# Mutating a minibinder against ATP phosphoribosyltransferase

The binder covers a surface of ATP phosphoribosyltransferase made largely of loops, with a short stretch of strand and parts of helices. Lysines and arginines are plentiful there, interspersed with aromatic and aliphatic side chains.

Target sequence: METLSLLLPKGRLQDKVLELLKAVGLSFHFGARSYRPASSDPEISAKILKPQNIASLVALGRHDIGFVGHDWIRELGLDGEDSDLVELRDLGFNPVRIVAAAPDHLVKDGKLSVDGTVVVASEYEKLASEYLAKQSFQSKLVKTFGATEALPPEDADLIIDNTSTGATLASNRLIIIDELLRSTTRLVCHRGVLENPAQKDKLDRMLMLIDSVLAARSKVMVEMNVDRDHLDHLLNELPSMMAPTVSPLSKDAGYAVKVVANAPDIPDLLPRFKEAGGRDILVYRLEKIVP

The starting design is a helical minibinder of 88 residues: SEKEREAKELIALLEKMAEVIEKMLQEAKAAGDIDLFYEILMVRDDVFEILQLVRASVNHLDRAQALYEKLMKEMDLDIKKEILRRMS

Computed backbone of the complex, before any changes:
């Protein structure tokens, strides 16, 4: 009997979620039943759904936990304090902006310039309606199911859509006129899970592992050797996030020094370590950090 | 063109699939099979996305053809002849 029913996102969110879950020992087999992958953990069942349906079904308690973008939590009005959908973690994955965009020839001074009723295409009916209610122009909203950026200028005058880099909008000659929302991938659960001891215990162990992977993100271990005469100088050059490990080398050959550093800092740190007497410098990634 | 013909045939196929899918959704709902309903709904949404994209592509192609025809009719005759000469 399963302890947790898990909903996995179809589409752009999926790869990073599956990668995270694999890193915590949870993998899935996508045989002929691709919407119902087999879980490596018999206590966890899994289904593939679209993010908007994940948010709805978790809120209803039909499934226990899921991964969904903040955009769909907001679109469905599930971010309120009276919601049975509990946001457990902001994973920071798949950052997008929800924007209003239009063909460049319909924009004047950063504002939409269209005669008559503006045809607006969006997957986000609620967010779009709220935005459009504040605008001075008349509009008609048309529901879309992805590929919204392909509709202007022939089939829509304005779109409300998510964008990451803006490259797809630019390639379709669309310019952004407003930003409605920023979104990242969220891990959510039904409120009842937190009130069920067996489910909460399982979830807490899962969260500890997820947190350990996220904490190790952008971190590296730096390991190097140094002669006795240079040890103190090298230690002064180390980043001080964690205490370094210092160990004597065999045959009085000096010391081995290990320290955790932020990966983006490495281009600046390695020359300083070498100048301070560090030699045989190794840099390798960390999979997990448990404080 | 052949590509436009193929796209219009794909549109017709997808429209027929959407009709069948709608019946399947109604049957799953009537049977109270919530899990099946949402699985079929995902398929419906994918069909609608493809249909949306193919329709938009046909519209873009139709406009491109119209613009090309306008260009070939209105282009300066000396420039047009020189272009065609170099392309041969």

All structures, and all verdicts on whether a mutation strengthens, weakens or maintains binding, come from computation rather than measurement. Each variant is made from the working design, the best so far, and compared with it.

## Variant 1: E49D

Glu49, in the binder's second helix, is shortened by a methylene and keeps its charge. The starting design cannot be placed reliably on the target, so its contacts are unknown.

The variant is a poorer predicted binder and is dropped. Its placement is also uncertain. Shorter reach or aspartate's lower helix propensity could be responsible.

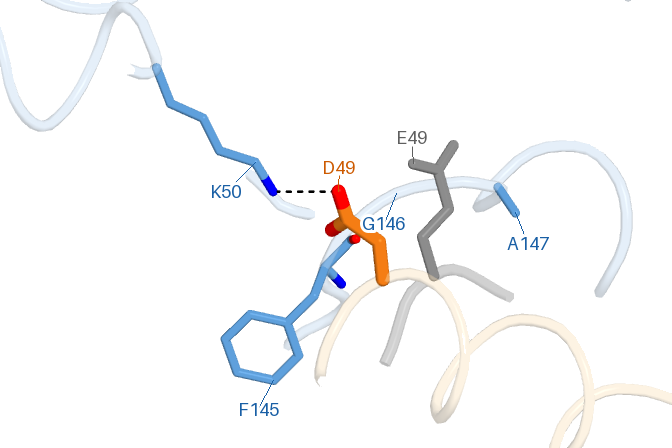
E49D near target Lys50, Phe145, Gly146 and Ala147, with the old side chain gray, the new one orange and target residues blue. These views use one predicted model apiece and draw its polar contacts as dashes; some don't hold up in repeat predictions, and the text doesn't count them.

## Variant 2: E39R

This mutation reverses the charge of binder Glu39, also in helix 2 and without known partners.

Predicted binding weakens, so glutamate stays. There is no dependable complex to explain why, though an added positive charge may be unwelcome on so basic a surface.

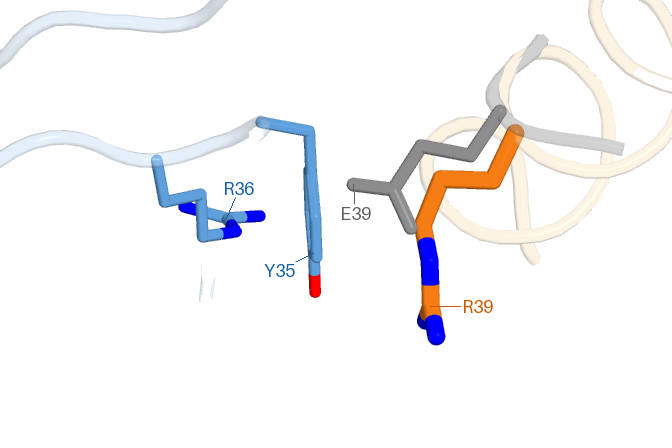
E39R with target Tyr35 and Arg36.

## Variant 3: F48Y

Binder Phe48, whose contacts are likewise undefined, gains a hydroxyl on its ring in helix 2.

The result is a comparable predicted binder, and the working design stands. With the binding mode still unresolved, this says little about the ring's surroundings.

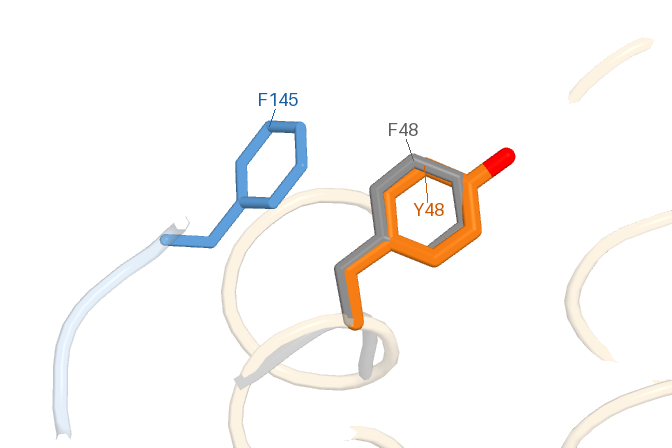
F48Y beside target Phe145.

## Variant 4: Y38S

Small, polar serine replaces binder Tyr38 in helix 2, where no contacts can yet be assigned.

This makes a poorer predicted binder, again without a trustworthy placement, and tyrosine is retained. Losing the ring may remove useful packing surface.

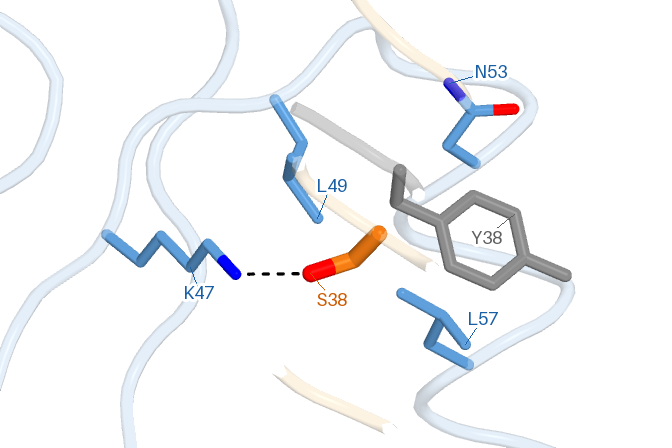
Y38S with target Lys47, Leu49, Asn53 and Leu57.

## Variant 5: Q52V

Binder Gln52, farther along helix 2 and with no established partner, becomes a compact, hydrophobic valine.

The variant is a far better predicted binder and becomes the working design. The complex is now well defined, with Val52 resting against target Leu151. That nonpolar contact may help settle the helix into one position.

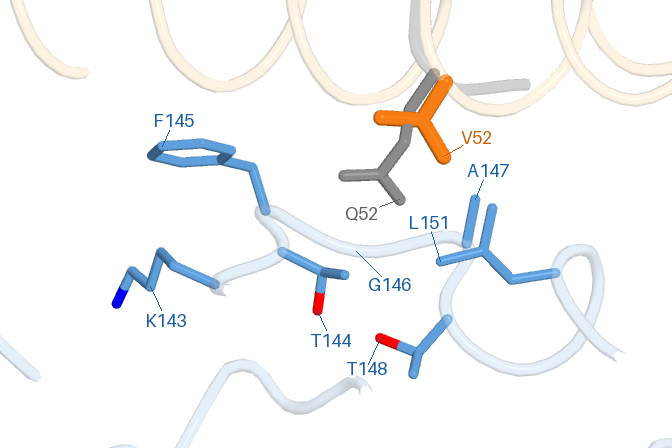
Q52V with the target segment from Lys143 to Thr148, and Leu151.

## Variant 6: D76R

Asp76, in a binder loop, forms a salt bridge with target Arg33 and lies against target Tyr35. Arginine reverses its charge.

A far poorer predicted binder results, and it is set aside. Arg76 still meets Tyr35, but the bridge is gone. Binder Asp35 loses its packing against target Lys47, as does binder Glu39 against target Tyr35 and Arg36. New contacts, from binder Tyr38 to target Ser56 and binder Asp46 to target Lys50, do not compensate. Repulsion near Arg33 probably shifts the interface.

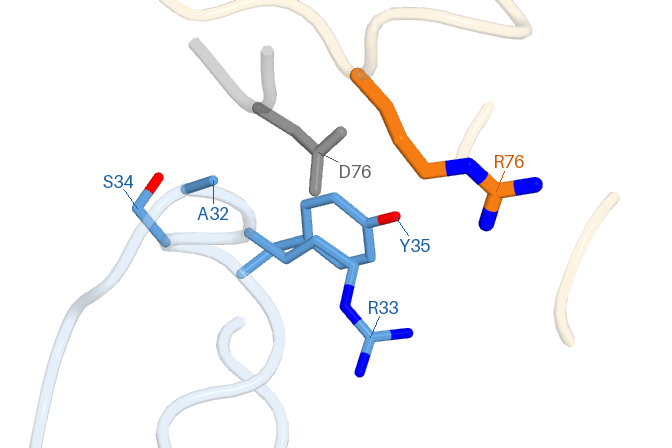
D76R with target Ala32, Arg33, Ser34 and Tyr35.

## Variant 7: D45M/M75I

Binder Asp45, in helix 2, pairs with the charge of target Lys50 and touches target Phe145. Binder Met75, in a loop, only grazes target Ser34 and Tyr35. They become methionine and isoleucine, respectively.

Together they give a poorer predicted binder, and neither is kept. Met45 lies against target Lys50 and Gln52, binder Asp46 takes up a salt bridge to Lys50, and Ile75 remains peripheral. Losing Asp45's interactions is a plausible cause, but the mutations are not tested separately.

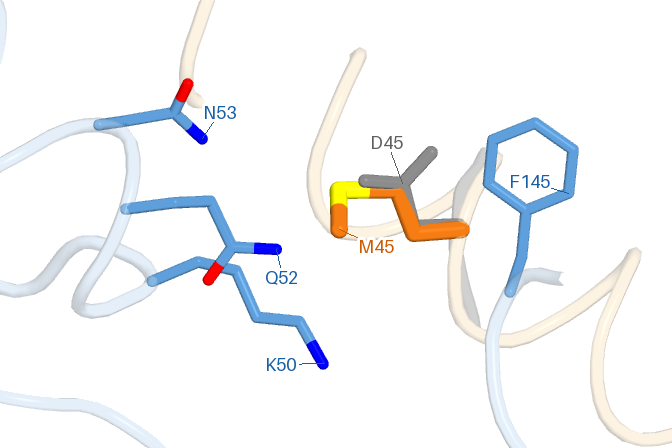
D45M with target Lys50, Gln52, Asn53 and Phe145.

## Variant 8: D76L

Leucine now replaces binder Asp76, the loop partner of target Arg33 and Tyr35.

The variant is a poorer predicted binder, so aspartate remains. Leu76 touches target Ser34 and Tyr35 but cannot form a salt bridge. Binder Met42 and Val43 lose contact with target Lys10 and Tyr35, respectively, and binder Glu74 loses its backbone hydrogen bond to Ser34. Binder Asp35 and Glu39 gain contacts with target Lys47. Both substitutions at position 76 suggest that negative charge matters, with removal costing less than reversal.

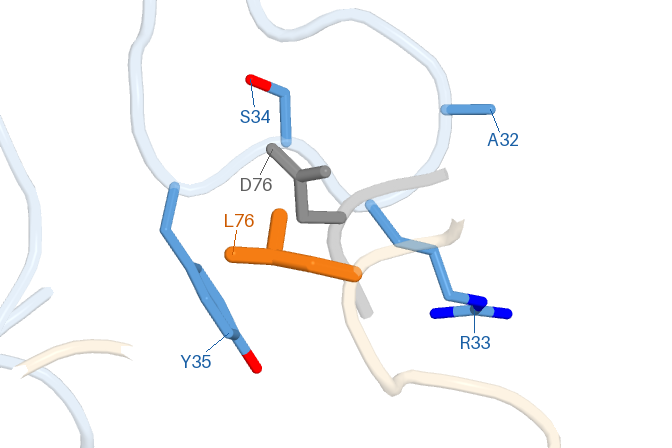
D76L beside the target loop from Ala32 to Tyr35.

## Variant 9: Y38T/E49M

In the working design, Tyr38 rests on target Asn53 and Leu57, and Glu49 on target Gly146. Threonine removes the former's ring, and methionine the latter's charge.

Predicted binding falls sharply, and the pair is discarded. The binder no longer has a reliable position, so new contacts cannot be read. Either mutation, or both, could have removed an anchor of helix 2.

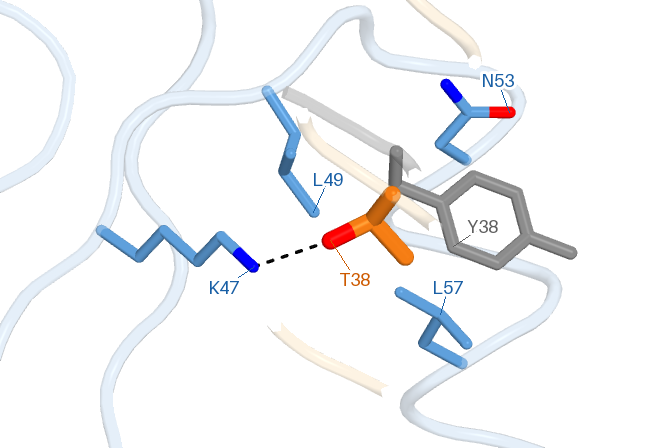
Y38T with target Lys47, Leu49, Asn53 and Leu57.

## Variant 10: F48H

Binder Phe48 sits against target Phe145. Histidine offers a smaller, more polar ring.

This is a far poorer predicted binder, and phenylalanine stays. The complex becomes uncertain, perhaps because histidine is harder to bury against a nonpolar partner.

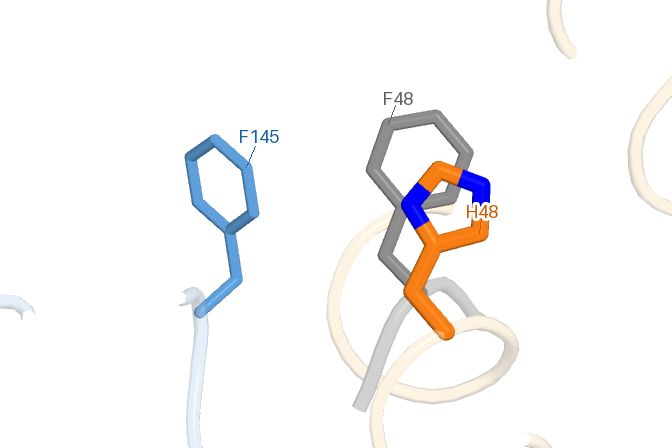
F48H beside target Phe145.

## Variant 11: E39F

Binder Glu39 lies along target Tyr35 and Arg36 and forms salt bridges with target Arg36 and Lys47. Phenylalanine puts a rigid, uncharged ring there.

The mutation yields a much poorer predicted binder and is not carried forward. No clear binding mode survives. The ring may fit badly among these side chains while giving nothing back for the lost bridges.

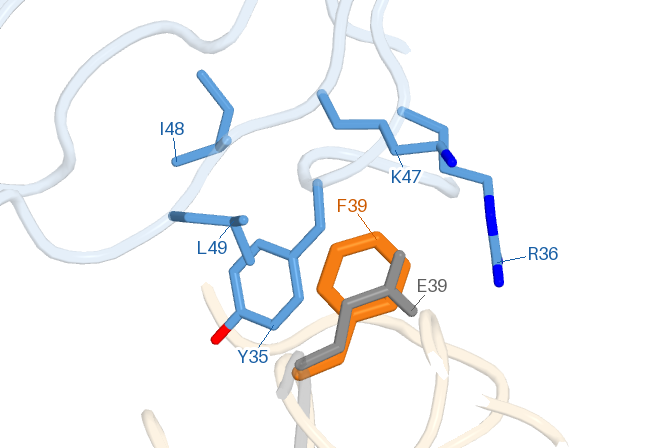
E39F with target Tyr35, Arg36, Lys47, Ile48 and Leu49.

## Variant 12: E39M/H60N

The same salt-bridging Glu39 becomes methionine, while binder His60, which touches target Ala150 from helix 3, becomes asparagine.

The pair makes a better predicted binder, and both mutations enter the working design. Met39 fits against target Tyr35, Arg36 and Lys47, while Asn60 has no persistent target partner. Binder Asp76 and Asp78 now form salt bridges with Arg36. Flexible, neutral methionine may fit where a rigid ring or a positive charge does not, with the aspartates taking over the charge pairing. However, H60N may also contribute.

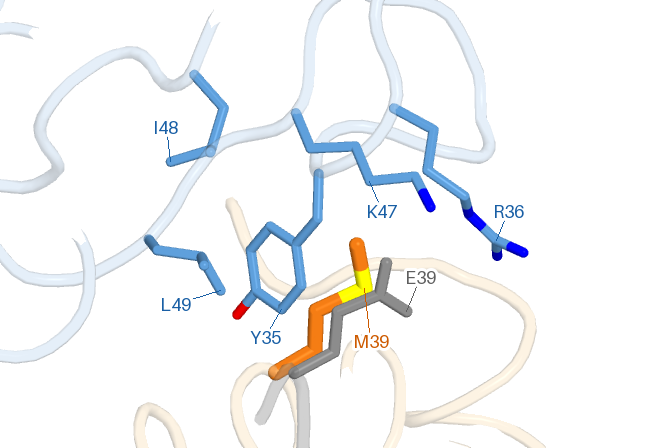
E39M with target Tyr35, Arg36, Lys47, Ile48 and Leu49.

## Variant 13: F48G

Glycine removes the side chain of binder Phe48, which still leans on target Phe145.

The outcome is a poorer predicted binder, leaving the working design unchanged. Gly48 makes no lasting contact with the target. As with histidine, loss of nonpolar ring packing is a likely cost, and glycine may also loosen the helix.

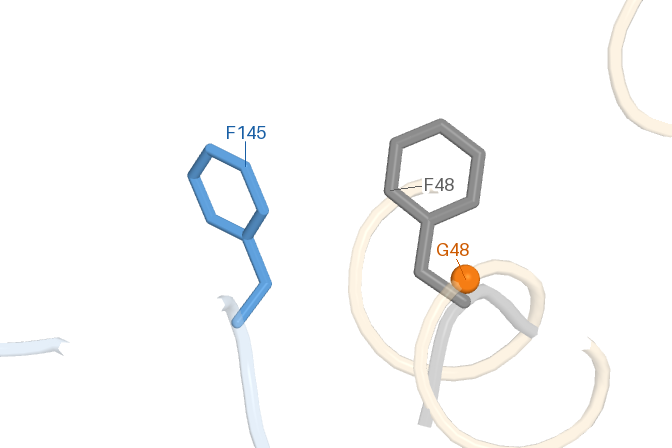
F48G beside target Phe145.

## Variant 14: V52Q

Binder Val52, now touching target Ala147 and Leu151, reverts to the original glutamine.

The reversion is a better predicted binder and is kept. Gln52 lies against target Thr144 and Leu151 and hydrogen-bonds to the backbone of target Phe145, Gly146 and Ala147. Binder Glu49 gains packing with Phe145 and a hydrogen bond to the Ala147 backbone. Since valine was strongly favored earlier, the preference appears to depend on context: glutamine's directional bonds may pay off only once E39M/H60N helps position the helix.

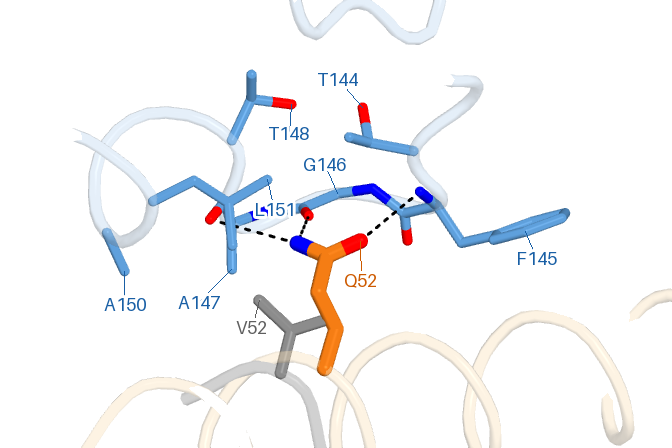
V52Q with target Thr144 through Thr148, Ala150 and Leu151.

## The resulting design

Variant 14 is the best overall: SEKEREAKELIALLEKMAEVIEKMLQEAKAAGDIDLFYMILMVRDDVFEILQLVRASVNNLDRAQALYEKLMKEMDLDIKKEILRRMS

It differs from the start only by E39M/H60N, yet is a far better predicted binder with a confidently modelled interface.

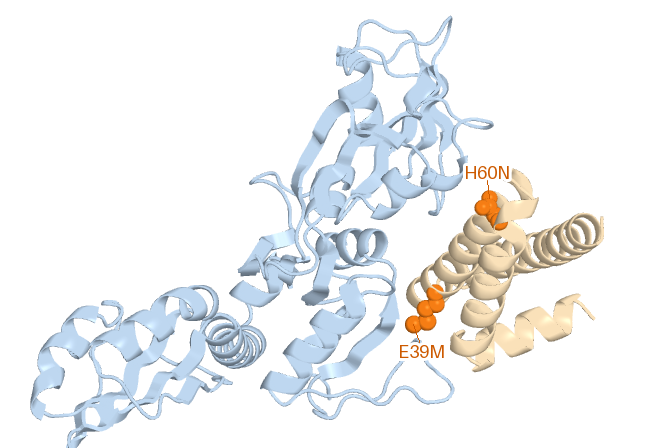
The whole final complex, with the target pale blue, the binder pale orange and side chains that differ from the start as orange spheres.

## What this target wants from a binder

The predictions favor an interface carried by helix 2, with acids facing the target's lysines. Binder Asp35, Asp45 and Asp46 pair with target Lys47, Lys50 and Lys10, respectively. Beyond that helix, binder Asp76 and Asp78 engage the target loop bearing Arg33 and Arg36. Of these acids, only Asp76 is tested alone.

Between the charges, the models favor large packing side chains: binder Tyr38 against target Leu49, Asn53 and Leu57, binder Phe48 against target Phe145, and flexible Met39 and Met42 beside target Tyr35. With E39M/H60N in place, they prefer glutamine at binder position 52, which joins Glu49 in hydrogen bonding to the target backbone around Ala147.

On the binder, the predictions argue against arginine or leucine at 76, arginine or phenylalanine at 39, histidine or glycine at 48, and, with less structural support, small side chains at 38 or aspartate at 49. They also favor retesting an early gain once other parts of the interface have changed.